Biochemist: The target is a bacterial serine/threonine protein kinase.

Its sequence is MQLHEHFKRSEFQCKCGCGFDTVDAELLYVLIKLRAEFNAVVHIYSGSRCRIHNGNIDGSEKSLHLIGRAADVAVEGVHPDIIADYFEDHYPQMYGIGRYVGRTHIDTRKNQARWDYRVKQ

The starting minibinder is HKYYSSINTYDFKKGRFVKPSRKVLKRNLKHIKEDLEGVKKTGDKEIIELFEEAVEFFEEELQ

Backbone model:
Amino acid sequence: MQLHEHFKRSEFQCKCGCGFDTVDAELLYVLIKLRAEFNAVVHIYSGSRCRIHNGNIDGSEKSLHLIGRAADVAVEGVHPDIIADYFEDHYPQMYGIGRYVGRTHIDTRKNQARWDYRVKQ
Amino acid sequence: HKYYSSINTYDFKKGRFVKPSRKVLKRNLKHIKEDLEGVKKTGDKEIIELFEEAVEFFEEELQ
Repeated sequence: MQLHEHFKRSEFQCKCGCGFDTVDAELLYVLIKLRAEFNAVVHIYSGSRCRIHNGNIDGSEKSLHLIGRAADVAVEGVHPDIIADYFEDHYPQMYGIGRYVGRTHIDTRKNQARWDYRVKQ
Repeated sequence: HKYYSSINTYDFKKGRFVKPSRKVLKRNLKHIKEDLEGVKKTGDKEIIELFEEAVEFFEEELQ
């Protein structure tokens, strides 16, 4: 589902320029609720990734970015840890939630997954 | 399957939701199908199922 005011399909397009831009409706709904909760601009740093781009940035071959079920986001004026806490609070038994410097990963996998990359490897 | 297709886009010039062209739908399906075979080799049944559901969704949209 597309939100007319807050989320455009082009914001989710693969950064390599190939045009891959699928957005799963469950992910979109999660992001709509996020936007409503904080009433602030949601920045999509990464949405869809084609296989080549995903490989170039060392993404998992099982990444849900490959099917439009994942996004790396930030909310204007809100610390990324607050966003991750929000997702964990609302989705305690499901979804992948990853903590990064400057952004939060959310994906709509059925089983819970949590990770933390705020410290550089 | 989703009640509202996430493949739809609001077209501000037309003032309505529109489905992407068949060319766009085929491109997106091609990407996902190419990935599915590699994902199957991982043995991760949950993730495999999600990729298979995505393929089925696009195939139905293209019928």

Structural biologist: Nothing here is measured; every structure and every effect on binding is a computed prediction.

Biochemist: What happens with S6D and F58W in the binder?

Structural biologist: The pair is computed to be unfavorable. In helix 1, S6 only grazes the target, whereas D6 hydrogen-bonds to target T22 and the V23 backbone. In helix 3, however, W58 largely loses the packing F58 has against target T22. That loss may outweigh the new bonds, and the starting binder remains the parent sequence.

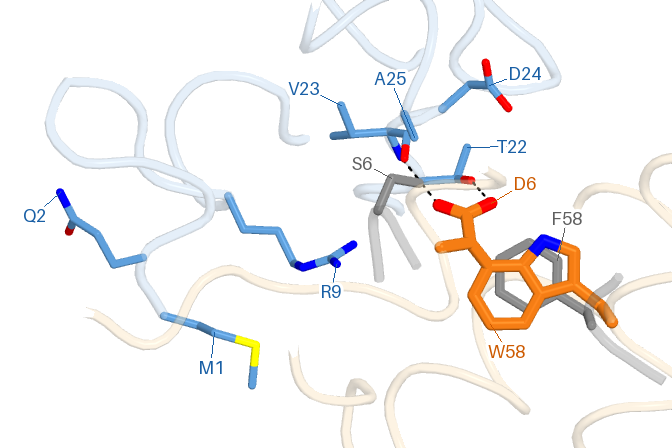
S6D and F58W near target T22 and V23, with old side chains gray, new ones orange and target residues blue. These views use one predicted model apiece and draw its polar contacts as dashes; some don't hold up in repeat predictions, and the text doesn't count them.

Biochemist: How about Y4I with E53Y?

Structural biologist: They are predicted to destabilize the complex, so neither is kept. Binder position 4 makes only glancing contact either way. In helix 3, E53 forms a salt bridge with target K110, while the uncharged tyrosine finds no lasting partner, a plausible cost. Binder L50 also loses contact with target R109.

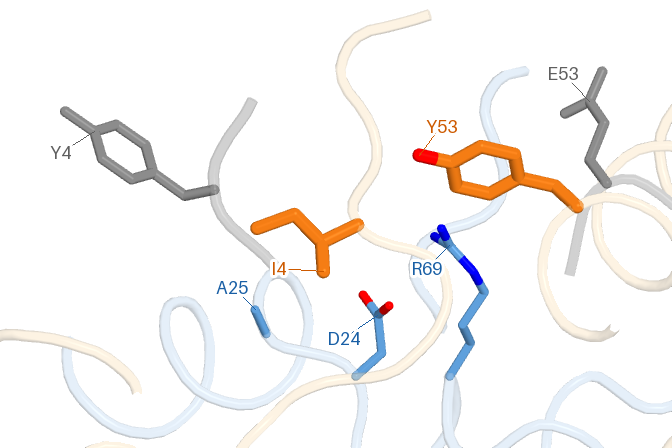
Y4I and E53Y with target D24, A25 and R69, the old binder overlaid on the new pose.

Biochemist: And S6I with I32L?

Structural biologist: This design is computed to be unfavorable and is dropped. Binder I6, like the serine, just brushes the target, and L32 in helix 2 rests against target F20 and I67 as the isoleucine does. Some packing is even added elsewhere, so the contacts don't explain the result.

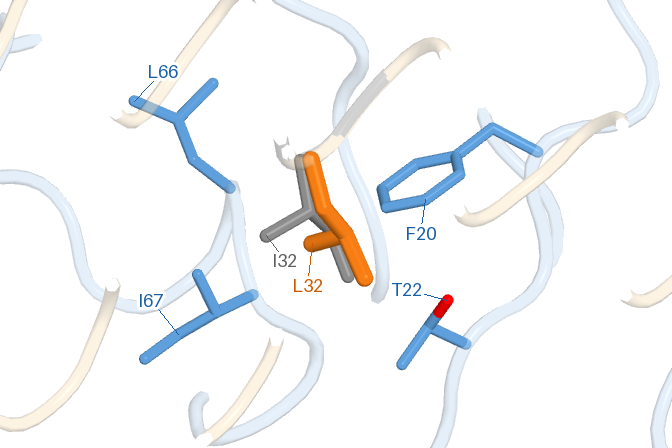
I32L beside target F20, T22, L66 and I67.

Biochemist: What do E53K and F58A do?

Structural biologist: They are predicted to destabilize the complex severely and are discarded. No reliable bound arrangement emerges, so I can only reason from the old contacts. Lysine would put a positive charge by target K110, and alanine would remove the ring lying against target T22.

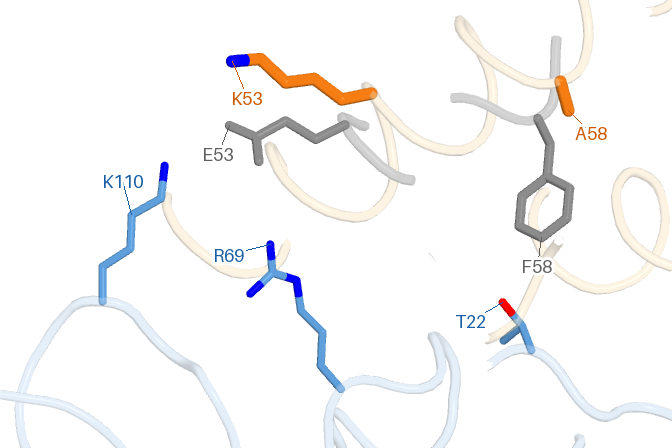
E53K and F58A overlaid on the parent pose, with target T22, R69 and K110.

Biochemist: What about R27N and E53G?

Structural biologist: That combination is computed to be unfavorable, and the parent sequence stands. Binder R27, in helix 2, hydrogen-bonds to the backbone of target G19 and pairs with target D21; the shorter, neutral asparagine does neither. Glycine gives up the salt bridge to target K110 and may also loosen helix 3.

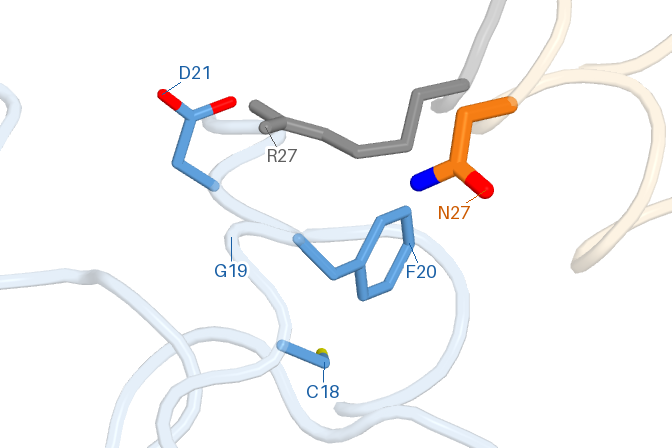
R27N near target C18, G19, F20 and D21.

Biochemist: How does the design with Y4F and V24S fare?

Structural biologist: It is predicted to stabilize the complex and becomes the parent sequence. Neither position makes much contact before or after: binder residue 4 goes from skimming target A25 to skimming D24, and residue 24 stays at the edge of target D21. The benefit may be indirect, since in helix 2 N28 gains a hydrogen bond to the target D21 backbone and H31 settles against target C18.

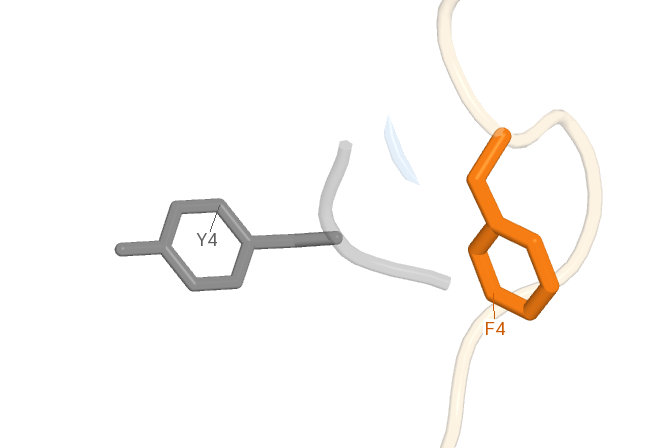
Y4F, with the old binder overlaid on the new pose.

Biochemist: From there, what do I32S and F58W give?

Structural biologist: A design computed to be strongly unfavorable, which is set aside. Binder I32 covers target F20 and I67, while the small, polar serine holds neither, and nearby binder R27 and N28 lose contacts too. W58 still meets target T22, as F58 does. I suspect the lost hydrophobic packing, though the two substitutions can't be separated.

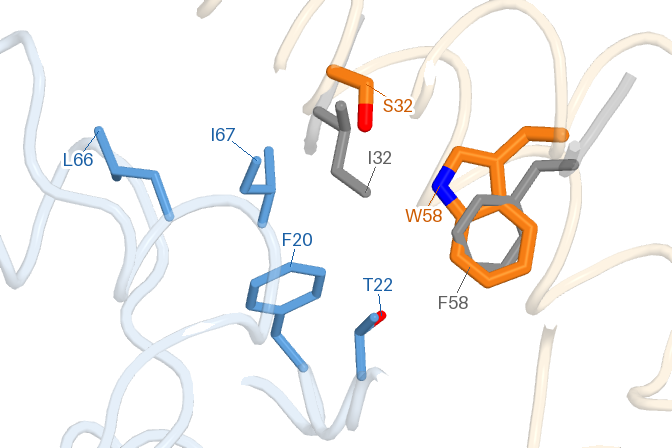
I32S and F58W with target F20, T22, L66 and I67.

Biochemist: And T42I with E46Q?

Structural biologist: These are predicted to destabilize the complex greatly and are not retained. In the parent sequence, T42 of helix 2 lies against target E61 and K62, and E46 of helix 3 hydrogen-bonds to target N111 and the backbone of K110 and N111. The variant can't be placed with confidence, but glutamine's lack of charge could matter beside those backbone groups and a lysine.

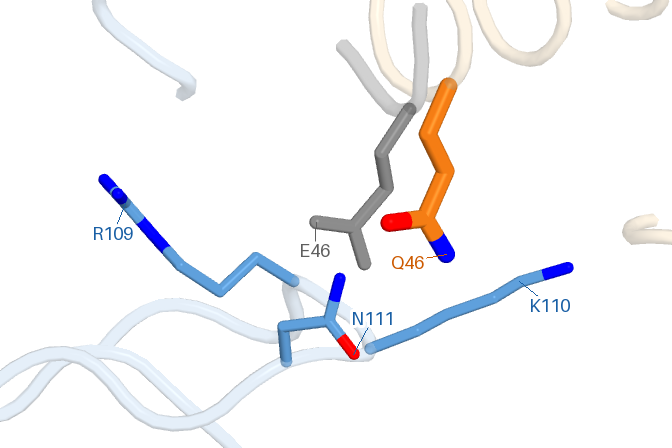
E46Q overlaid on the parent pose, near target R109, K110 and N111.

Biochemist: What is the effect of I7V and I47R?

Structural biologist: It is computed to be highly unfavorable, so both isoleucines stay. Binder I7 touches target A25, and I47, in helix 3, nestles against target K62 and L64. There is no dependable model of the new contacts. Valine shortens the reach from helix 1, and arginine would bring a positive charge up to a lysine and a leucine, probably a poor match.

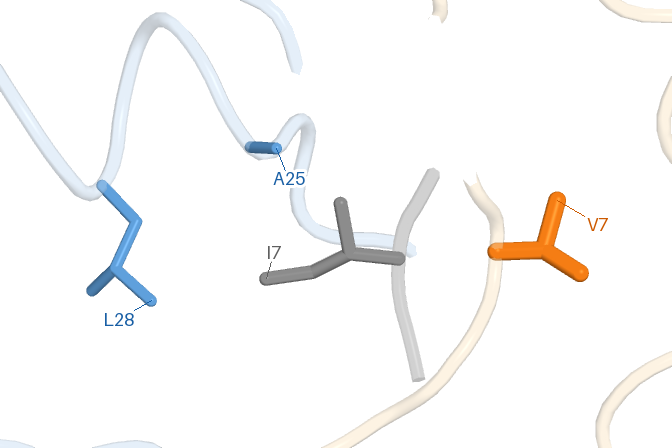
I7V overlaid on the parent pose, near target A25 and L28.

Biochemist: How about T9W and P20K?

Structural biologist: Together they are predicted to destabilize the complex, and both are dropped. In strand 1, T9 contacts target M1 and L3 and hydrogen-bonds to target R9; tryptophan keeps none of this. Binder K20, replacing a loop proline with no stable contact, pairs with target D21 but sits near the like charge of target R9. Meanwhile binder R27 loses its own salt bridge to D21, so the new one may add little.

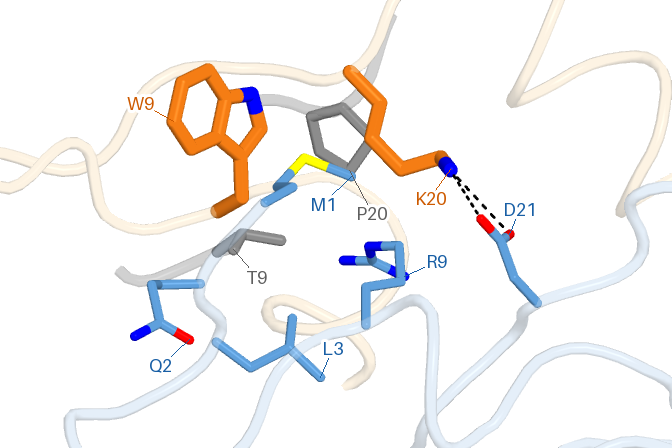
T9W and P20K with target M1, L3, R9 and D21.

Biochemist: And H1Q with T9D?

Structural biologist: This pair is computed to be favorable, and both enter the parent sequence. Binder residue 1 has no persistent contact in either form. D9 keeps the packing with target M1, loses that with L3, and turns the hydrogen bond to target R9 into a salt bridge. That charge pairing is the likeliest explanation, although H1Q may contribute.

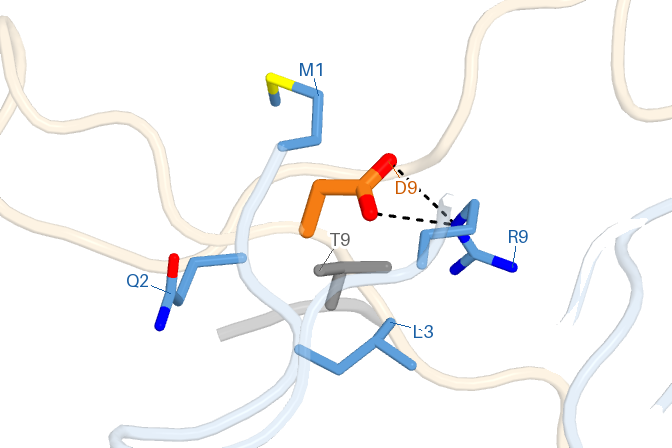
T9D beside target M1, Q2, L3 and R9.

Biochemist: What follows from F17Y and L50V?

Structural biologist: They are predicted to destabilize the complex markedly and go no further. Binder residue 17, in strand 2, only brushes target L3 with either ring. In helix 3, L50 fits against target L64, R69 and R109, whereas valine scarcely reaches the surface. Binder E46 also loses its hydrogen bonds to the target backbone, suggesting that the longer leucine helps seat this helix.

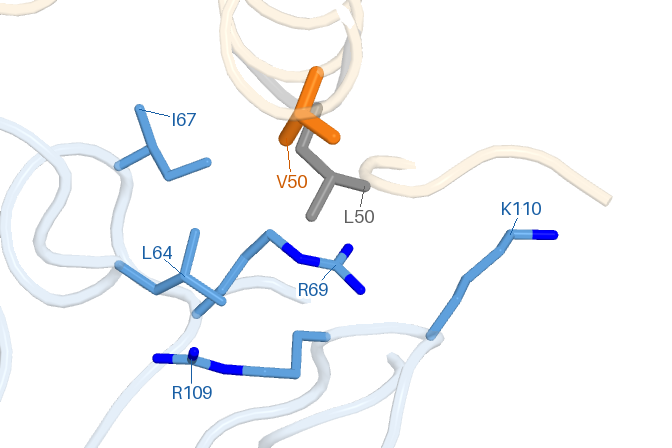
L50V among target L64, I67, R69, R109 and K110.

Biochemist: What about F4M and F51L?

Structural biologist: The result is computed to be very unfavorable, leaving the parent sequence unchanged. Binder F4 by now rests on target D24 and I67, and methionine retains only I67. F51, in helix 3, covers target L66 and I67, which leucine hardly contacts. The binder shifts, gaining hydrogen bonds around target D24 but losing others to R9 and Q2. The aromatic bulk may help fix its position.

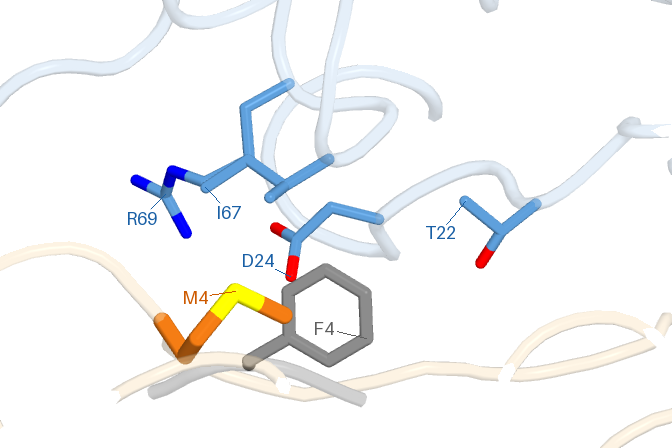
F4M near target T22, D24, I67 and R69.

Biochemist: How do R27L and A54V come out?

Structural biologist: They are predicted to destabilize the complex substantially and are rejected. Binder L27 still touches target G19 but cannot make arginine's hydrogen bond to its backbone. V54, in helix 3, meets target I67 as alanine does, though a branched side chain might crowd that spot and suits a helix less well. The modest contact changes don't fully explain so large an effect.

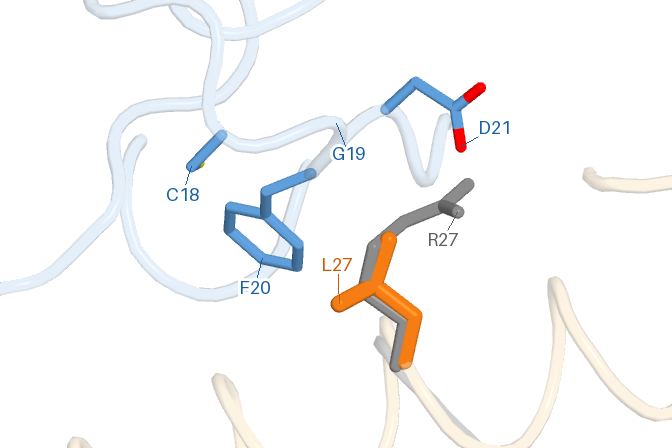
R27L beside target C18, G19, F20 and D21.

Biochemist: And D9L with F51Q?

Structural biologist: That design is computed to be strongly unfavorable and is not carried forward. Its placement on the target is too uncertain to read contacts from. Leucine cannot replace the salt bridge to target R9, and glutamine would offer a polar amide to the hydrophobic target L66 and I67, so either could be costly.

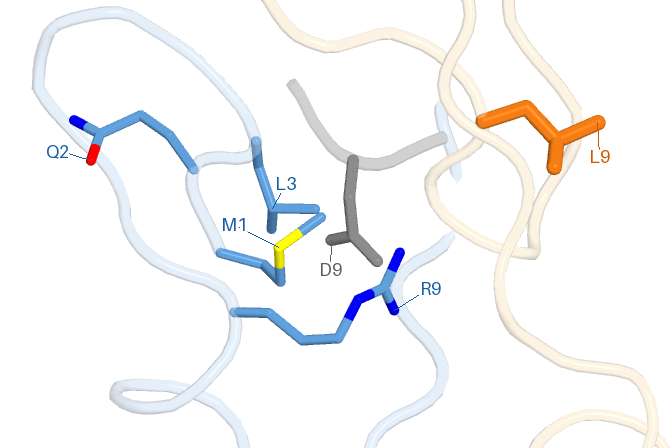
D9L overlaid on the parent pose, with target M1, Q2, L3 and R9.

Biochemist: What happens with I7F and D9N?

Structural biologist: They are predicted to destabilize the complex, so neither is adopted. In this parent sequence, I7 tucks against target L3, A25 and L28; the larger phenylalanine lies on target T22 and V23 instead. Binder N9 keeps contact with target M1 but offers target R9 a hydrogen bond in place of the salt bridge. This fits a preference for negative charge there without proving it.

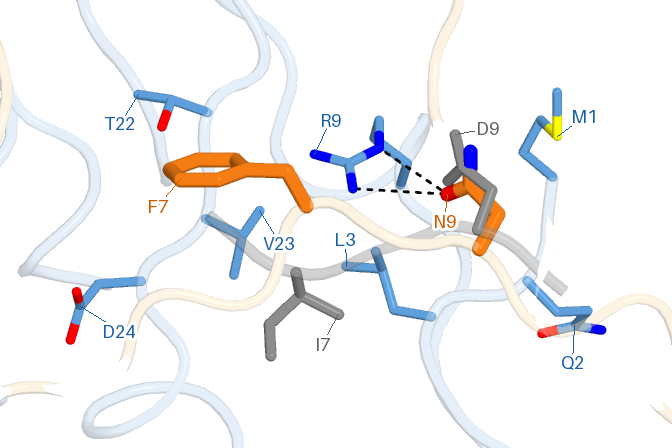
I7F and D9N with target M1, L3, R9, T22 and V23.

Biochemist: How about S6T and D35G?

Structural biologist: These substitutions are computed to be favorable and join the parent sequence. Where serine makes only light contact, T6, with its extra methyl group, sits against target V23, D24 and A25, and its backbone hydrogen-bonds to target R9. In helix 2, G35 gives up the aspartate's packing with target L66, but binder E34 now engages target R51 and E37 forms a salt bridge to it. Removing the side chain may let those neighbors approach; either substitution could supply the gain.

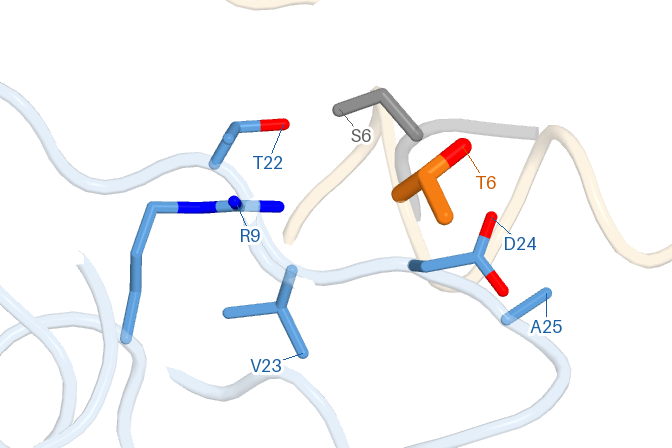
S6T near target R9, V23, D24 and A25.

Biochemist: And N8K with K19M?

Structural biologist: They are computed to be roughly neutral, and the parent sequence is retained. Both lie in binder loops: residue 8 only skirts the target before and after, and residue 19 has no lasting contact. Elsewhere, binder Y3 gains contacts with target T22 and I67 while L50 loses target R69, changes that may offset each other.

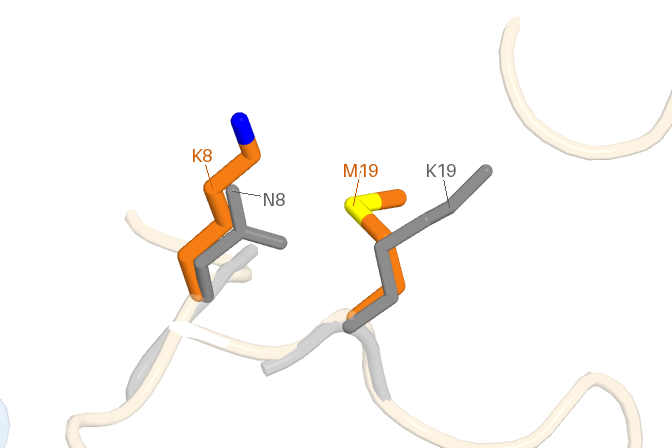
N8K and K19M on the binder.

Biochemist: Which design is best overall?

Structural biologist: The one carrying H1Q, Y4F, S6T, T9D, V24S and D35G. It is computed to be far more favorable than the start, with a confidently predicted interface.

Its sequence is QKYFSTINDYDFKKGRFVKPSRKSLKRNLKHIKEGLEGVKKTGDKEIIELFEEAVEFFEEELQ

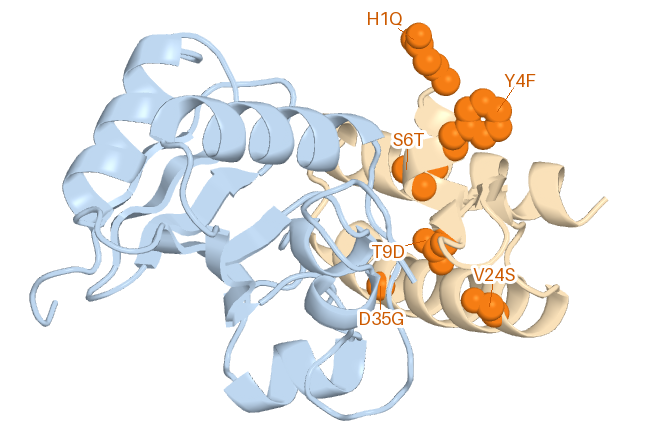
The final complex, with the target pale blue, the binder pale orange and side chains that differ from the start as orange spheres.

Biochemist: So what does this target want from a binder?

Structural biologist: The predictions favor a hydrophobic center: binder I32 against target F20 and I67, I47 and L50 around target L64, an aromatic F51 over target L66 and I67, a small A54 beside target I67, and F58 on target T22.

Around it, they favor matched polar groups: an acid at binder position 9 for target R9, threonine at 6 along target V23 to A25, arginine at 27 for the target G19 backbone, and asparagine at 28 for target D21. Binder acids E37, D44 and E46 meet target R51, K62 and N111, respectively.

Because the substitutions come in pairs, each preference is an inference. Still, the predictions argue against shrinking the central side chains or making them polar, putting bulky aromatics at binder positions 7 or 9, and bringing positive charge near target R9, K62 or K110.